The target is GrpE from Katanobacteria, a nucleotide exchange factor for the chaperone DnaK. The site is a mostly helical stretch, interrupted by a short loop.

Target sequence, possibly a single domain: MDDSSQPKADNNIENQLREVETKLVEMENNWKRALADYKNLEKRVIEEKEYILKTAGVAIIAQLLPVMDNLEMVSKHCDDTGLKITVKDFKGIFGELGVEEINPIEQHFSSDTMDAIETVEGEKDKVIEVLRKGYKINGNLIRPAGVKVGKGK

The starting minibinder, 70 residues long: MSKKAKELIKEFPKVARELIKAVANGGLESMKEYVKELMMILELIVDELEDGGDEEIEEPLKKIKKIIKR

Here is the predicted structure of the unmutated complex.
Amino acid sequence: MDDSSQPKADNNIENQLREVETKLVEMENNWKRALADYKNLEKRVIEEKEYILKTAGVAIIAQLLPVMDNLEMVSKHCDDTGLKITVKDFKGIFGELGVEEINPIEQHFSSDTMDAIETVEGEKDKVIEVLRKGYKINGNLIRPAGVKVGKGK
Amino acid sequence: MSKKAKELIKEFPKVARELIKAVANGGLESMKEYVKELMMILELIVDELEDGGDEEIEEPLKKIKKIIKR
């Protein structure tokens, strides 16, 4: 009777080995999937942090633009050379970081970078006057230029 | 213009540069700190320029003060 148990026990050991091997493969695949998911999450967290901080930075720069406009106006009325140089340096710092003026006098109107505040006498769709400068940072619009556009006839 | 105002005017772009670097590098707490410092320096500059009594710059200075209070 022990001999009939031995064949059954041998098959049971082989099945146990097969089950362990199957679990090992599953665990390895699960580990590889978990590692890939972790790397993807890490990448997404970095990208989302960069987007949030870039958006906050643009908002801060947008709040500072009226300050720069008014300081520039003060420097034009004030006879202090130091103030004029300081305002120029301030604008230069913005330029170094990718802030660009949009001052499209005599250019064709583009809704991508401009708001048409008024239409006036002049060549159709041409910017006749810039009422306020626009700004962009690294190609992203912060504030459109406010312009008067020619109406044609 | 006073010597104090001239010193403050020279400090303003230095702090502005640090703020812009913080924006570029994504340091939110640094951004907050430099914004506070910039607004404080700007308020002092505006106060010194107002004491000069130049009527032509009163409106731009008033607008700057309004922005600082926000």

All structures and outcomes here are computed predictions, not laboratory measurements. Mutations are always in the binder, and each candidate is built from and compared with the current lead, initially the starting design.

Problem: What happens with phenylalanine in place of Ile9, lysine in place of Phe12, methionine in place of Leu49 and tyrosine in place of Ile67?

Solution: The candidate underperforms in silico. The mutations span all three helices, but neither design is placed reliably on GrpE, so contacts cannot explain the difference.

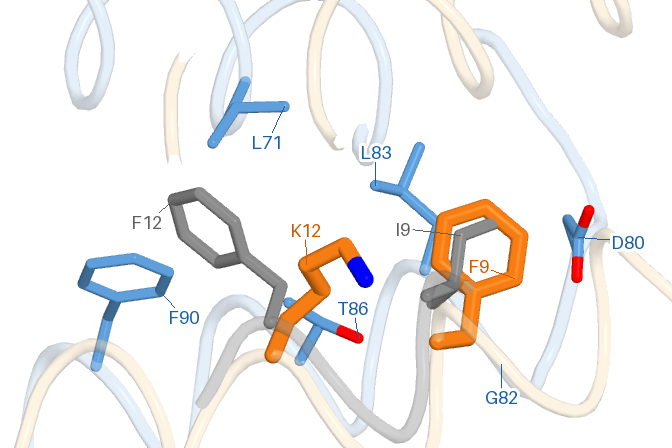
Phenylalanine and lysine (orange) in place of Ile9 and Phe12 (gray), with target Leu83, Thr86 and Phe90 (blue). Dashes in these pictures mark polar contacts in a single prediction; the text follows the consensus of the predictions, so the two can differ.

Problem: What about phenylalanine in place of Val35, in helix 2?

Solution: This is predicted to strengthen binding greatly, and it becomes the current lead. A well-defined complex emerges, with Phe35 against target Ile60. The larger ring plausibly reaches a nonpolar surface that valine cannot.

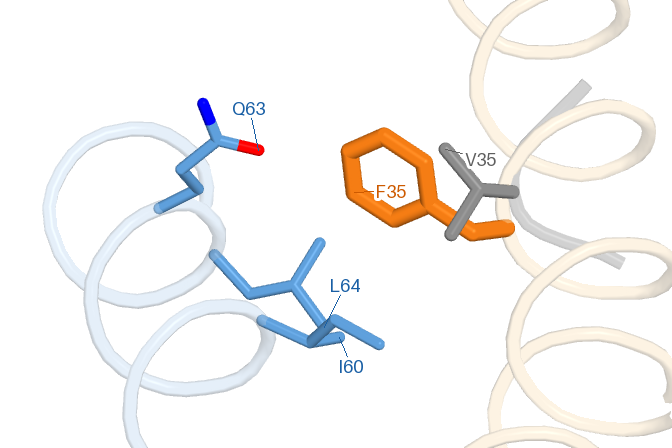
Phenylalanine in place of Val35, with target Ile60, Gln63 and Leu64.

Problem: How do methionine in place of Lys21, phenylalanine in place of Gly26 and valine in place of Leu28 fare?

Solution: They are expected to reduce affinity sharply. Lys21 grazed target Leu97, while Gly26 grazed target Leu53 and Leu28 rested on it; now the binder's placement is uncertain. Losing a flexible loop glycine may contribute.

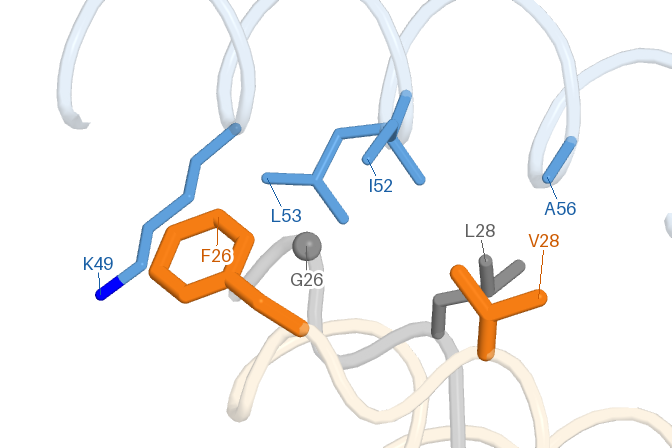
Valine in place of Leu28 and phenylalanine in place of Gly26, with target Leu53 and Ala56.

Problem: What does methionine in place of Ala24, in helix 1, do?

Solution: Predicted binding is essentially unchanged, so alanine stays. Methionine settles against target Leu97, which alanine only brushed, and binder Phe35 gains target Gln63 and Leu64. Binder Ile20 loses target Phe94, perhaps cancelling those gains.

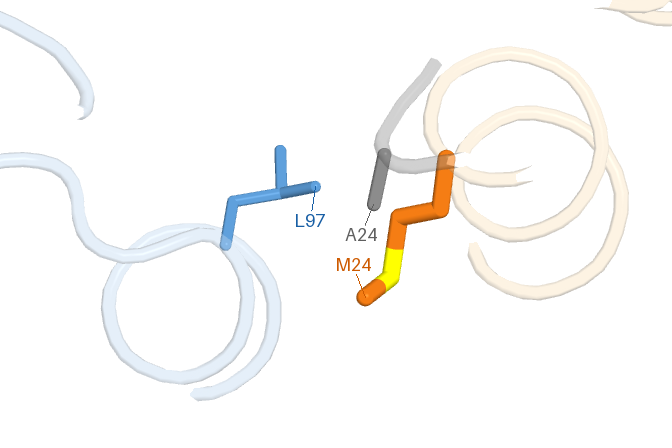
Methionine in place of Ala24, with target Leu97.

Problem: What follows from phenylalanine in place of Leu19, glutamine in place of Asp54, tyrosine in place of Glu56 and valine in place of Ile67?

Solution: By the model, binding is far less likely, and no dependable complex remains. Previously Leu19 met target Ile60, the two loop residues lay by target His77, and Ile67 covered target Pro66 and Val67. No single mutation can be blamed.

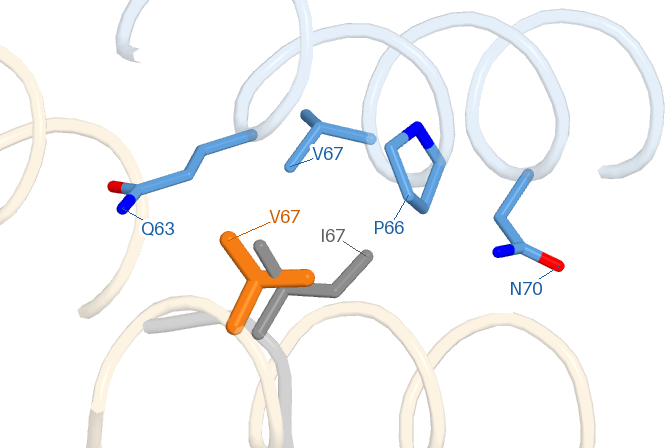
Valine in place of Ile67, with target Pro66 and Val67.

Problem: How does serine in place of Met1 compare?

Solution: It is predicted to weaken binding. The terminal methionine leans on target Asp80, whereas serine, probably too short, makes no lasting contact.

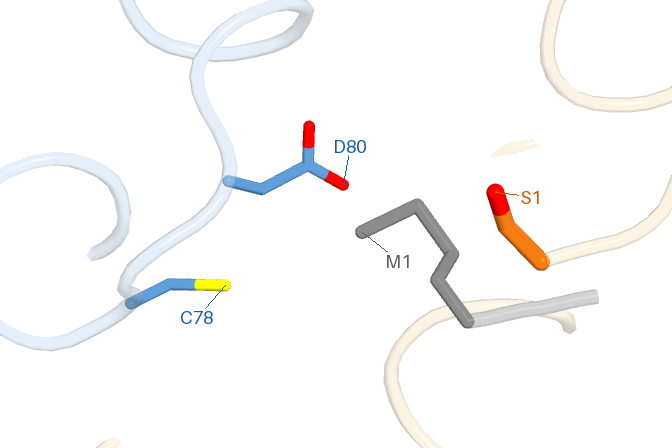
Serine in place of Met1, with target Cys78 and Asp80.

Problem: What of leucine in place of Phe12, isoleucine in place of Pro13, tyrosine in place of Arg17 and phenylalanine in place of Ile57?

Solution: The candidate underperforms badly in silico and cannot be positioned with confidence. In the lead, Phe12 and Pro13 share target Thr86, Arg17 forms a salt bridge with target Glu96, and Ile57 meets target Val74 and His77. Disturbing any of these could matter.

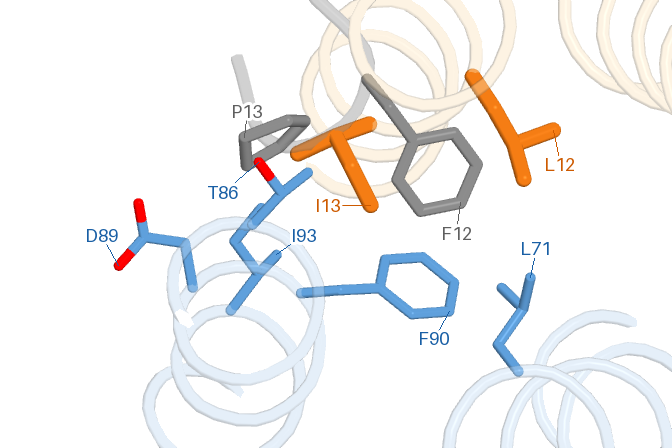
Isoleucine in place of Pro13 and leucine in place of Phe12, with target Thr86 and Phe90.

Problem: And methionine in place of Pro13, alone?

Solution: It is expected to reduce affinity. Methionine keeps target Thr86 and adds target Phe90, but binder Ile9 loses its backbone hydrogen bond to that threonine, binder Phe12 leaves it too, and binder Leu28 loses target Leu53. Proline usually disrupts helices, yet here it may set a useful local shape.

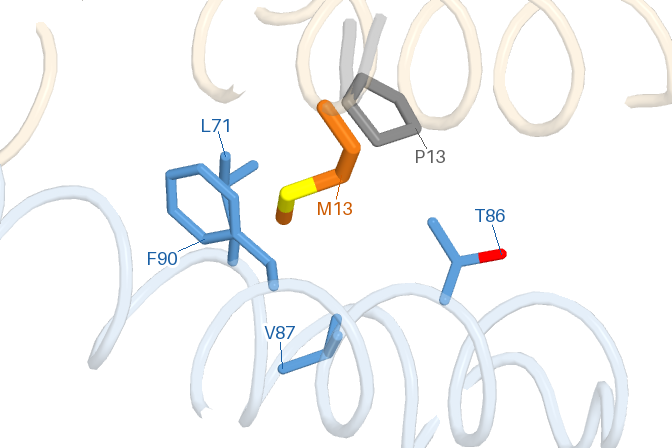
Methionine in place of Pro13, the old binder overlaid on the new pose, with target Thr86 and Phe90.

Problem: What comes of histidine in place of Phe12?

Solution: Binding becomes much less likely, by the model. Phe12 reaches from helix 1 to target Leu71, Thr86 and Phe90; with histidine, no convincing arrangement appears. This largely nonpolar patch seems ill suited to a smaller, polar ring.

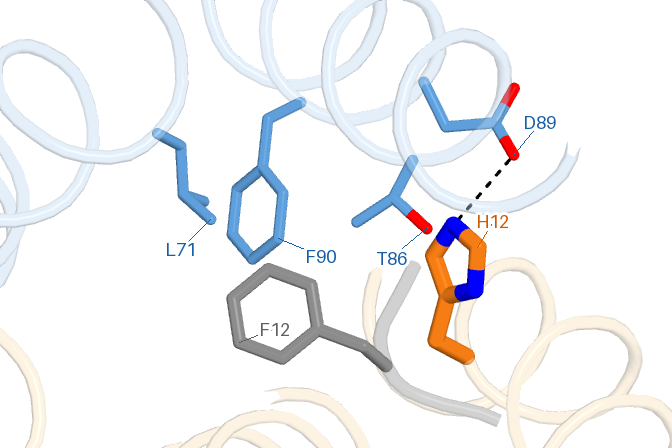
Histidine in place of Phe12, with target Leu71, Thr86 and Phe90.

Problem: How does tryptophan in place of Ile67, in helix 3, fare?

Solution: It underperforms in silico. On the target, tryptophan keeps Val67, adds Gln63 and Leu64 and hydrogen-bonds to the Gln63 backbone, but gives up Pro66. Fit may matter more here than added contact.

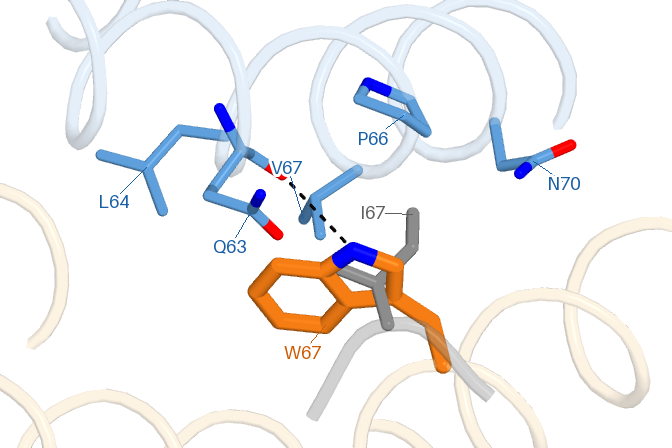
Tryptophan in place of Ile67, with target Gln63, Leu64, Pro66 and Val67.

Problem: What happens with leucine in place of Ile9, alanine in place of Ile20 and lysine in place of Glu56?

Solution: The trio outperforms the current lead in silico and is carried forward. Leu9 keeps target Leu83 and Thr86, and Lys56 keeps target His77. Ala20 retains target Leu97 but sheds target Ile93 and Phe94, while binder Phe35 gains target Leu64. These contacts do not clearly explain the improvement.

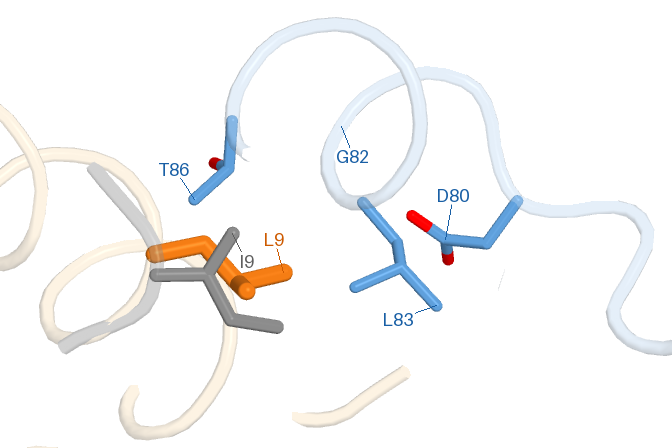
Leucine in place of Ile9, with target Leu83 and Thr86.

Problem: What about glutamine in place of Leu19, methionine in place of Leu28, valine in place of Ile67 and isoleucine in place of Arg70?

Solution: Together they are predicted to weaken binding greatly. Their contacts persist, and Met28 even adds target Ala56, so the cause is unclear. Polar glutamine against target Ile60 is one suspect.

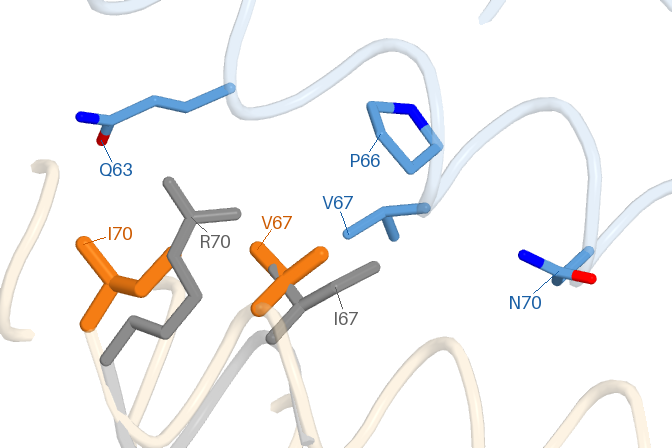
Valine in place of Ile67 and isoleucine in place of Arg70, with target Pro66 and Val67.

Problem: What does serine in place of Met1 do in this lead?

Solution: The two designs are about level in silico, and methionine stays. Serine only skims target Asp80, so the value of methionine's fuller contact apparently depends on the surrounding design.

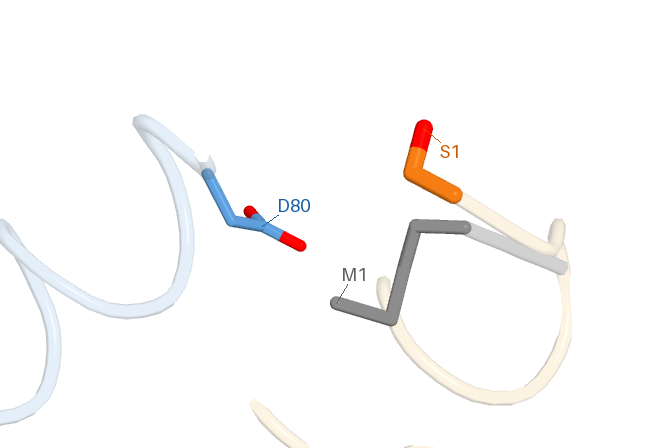
Serine in place of Met1, with target Cys78 and Asp80.

Problem: How do valine in place of Leu9, methionine in place of Phe12, aspartate in place of Pro13 and histidine in place of Phe35 compare?

Solution: The candidate is less likely to bind, by the model. Val9 loses the backbone hydrogen bond to target Thr86, Met12 loses target Thr86 and Phe90, and Asp13 brings a like charge near target Asp89. A hydrogen bond from His35 to target Gln63 seemingly cannot compensate.

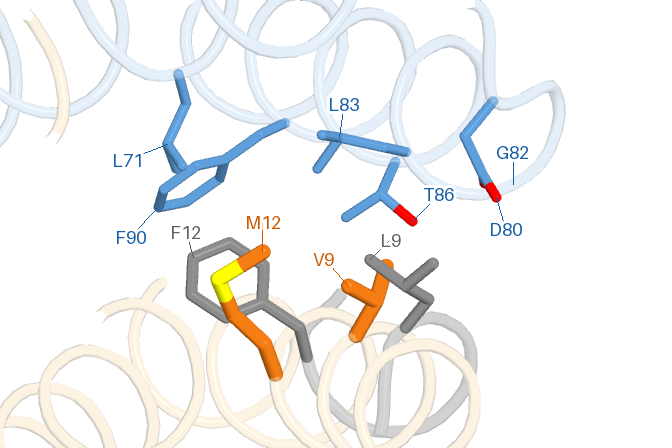
Valine in place of Leu9 and methionine in place of Phe12, with target Leu83, Thr86 and Phe90.

Problem: What follows from isoleucine in place of Val23, isoleucine in place of Glu50, arginine in place of Lys63 and leucine in place of Ile67?

Solution: The set is expected to enhance affinity and becomes the current lead. Ile23 extends beyond target Gly57 to target Ile61 and Leu97, and Arg63 adds a hydrogen bond to target Asn70. Leu67 keeps target Pro66 and Val67, while Ile50 has no persistent partner. Fuller packing and the new bond may both help, though neither is tested alone.

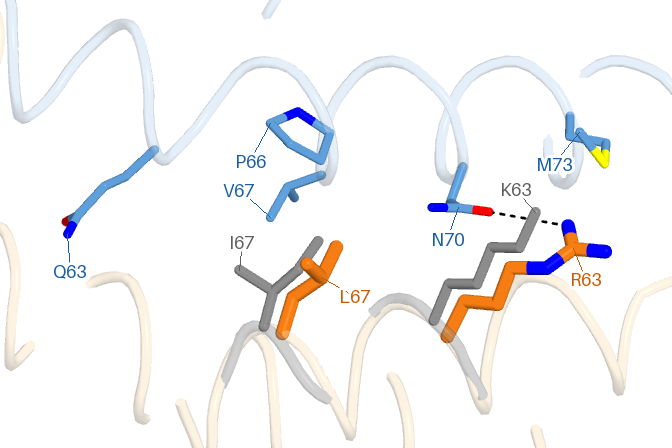
Leucine in place of Ile67 and arginine in place of Lys63, with target Pro66, Val67 and Asn70.

Problem: What of leucine in place of Phe35, tyrosine in place of Pro60, valine in place of Leu61 and aspartate in place of Leu67?

Solution: This candidate underperforms heavily in silico. Leu35 and Tyr60 keep their partners, but Val61 nearly loses target Val74, and Asp67 only grazes target Pro66 and Val67. A charge beside that nonpolar patch is probably costly.

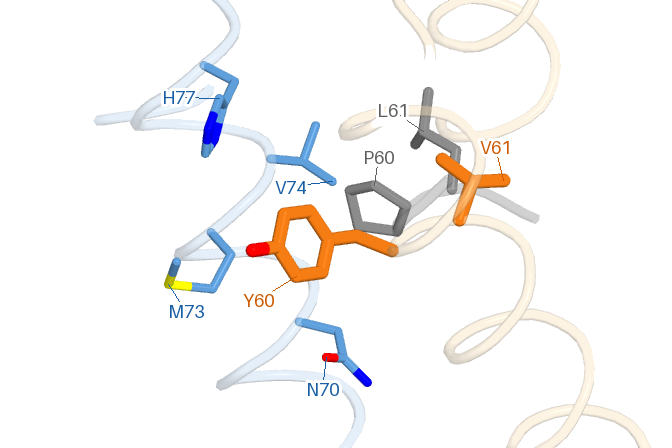
Tyrosine in place of Pro60 and valine in place of Leu61, with target Asn70, Met73 and Val74.

Problem: What comes of methionine in place of each of Arg17, Ala24, Leu42 and Leu61?

Solution: The model predicts much weaker binding. Met17 keeps target Ile93, Met61 keeps target Val74, and Met24 engages target Leu97. Met42 shifts from target Val67 to Leu71, and binder Arg63 loses its packing against target Asn70. These modest shifts hardly explain so large a drop.

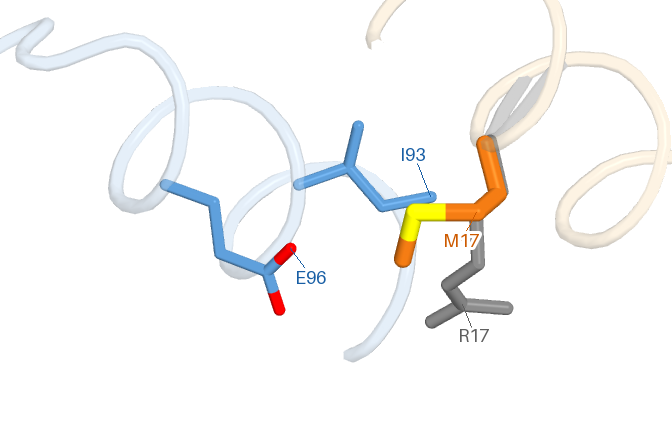
Methionine in place of Arg17, with target Ile93 and Glu96.

The best design overall carries Leu9, Ala20, Ile23, Phe35, Ile50, Lys56, Arg63 and Leu67, and by the model it is far more likely to bind than the start.

Its sequence: MSKKAKELLKEFPKVARELAKAIANGGLESMKEYFKELMMILELIVDELIDGGDEKIEEPLKRIKKLIKR

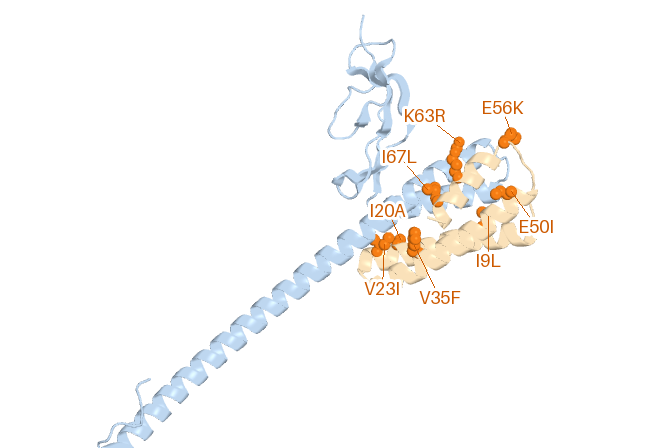
The final complex, with the target pale blue, the binder pale orange and the mutated side chains as orange spheres.

What, then, does GrpE want? The predictions favor a mostly nonpolar face spread over three binder helices. In helix 1, Leu9 and aromatic Phe12 cover target Leu83, Thr86 and Phe90, while Ile23 reaches target Ile61 and Leu97. In helix 2, the large ring of Phe35, the only gain traced to a single mutation, meets target Ile60 and Leu64. In helix 3, aliphatic Leu61 and Leu67 cover target Val74, Pro66 and Val67, and Arg63 offers a hydrogen bond to target Asn70.

The predictions disfavor histidine at binder position 12, methionine at 13 and tryptophan at 67. Less certainly, since these come only in combinations, they argue against glutamine at 19 and aspartate at 13 or 67. Overall they favor matching each patch in size and polarity over simply adding contacts.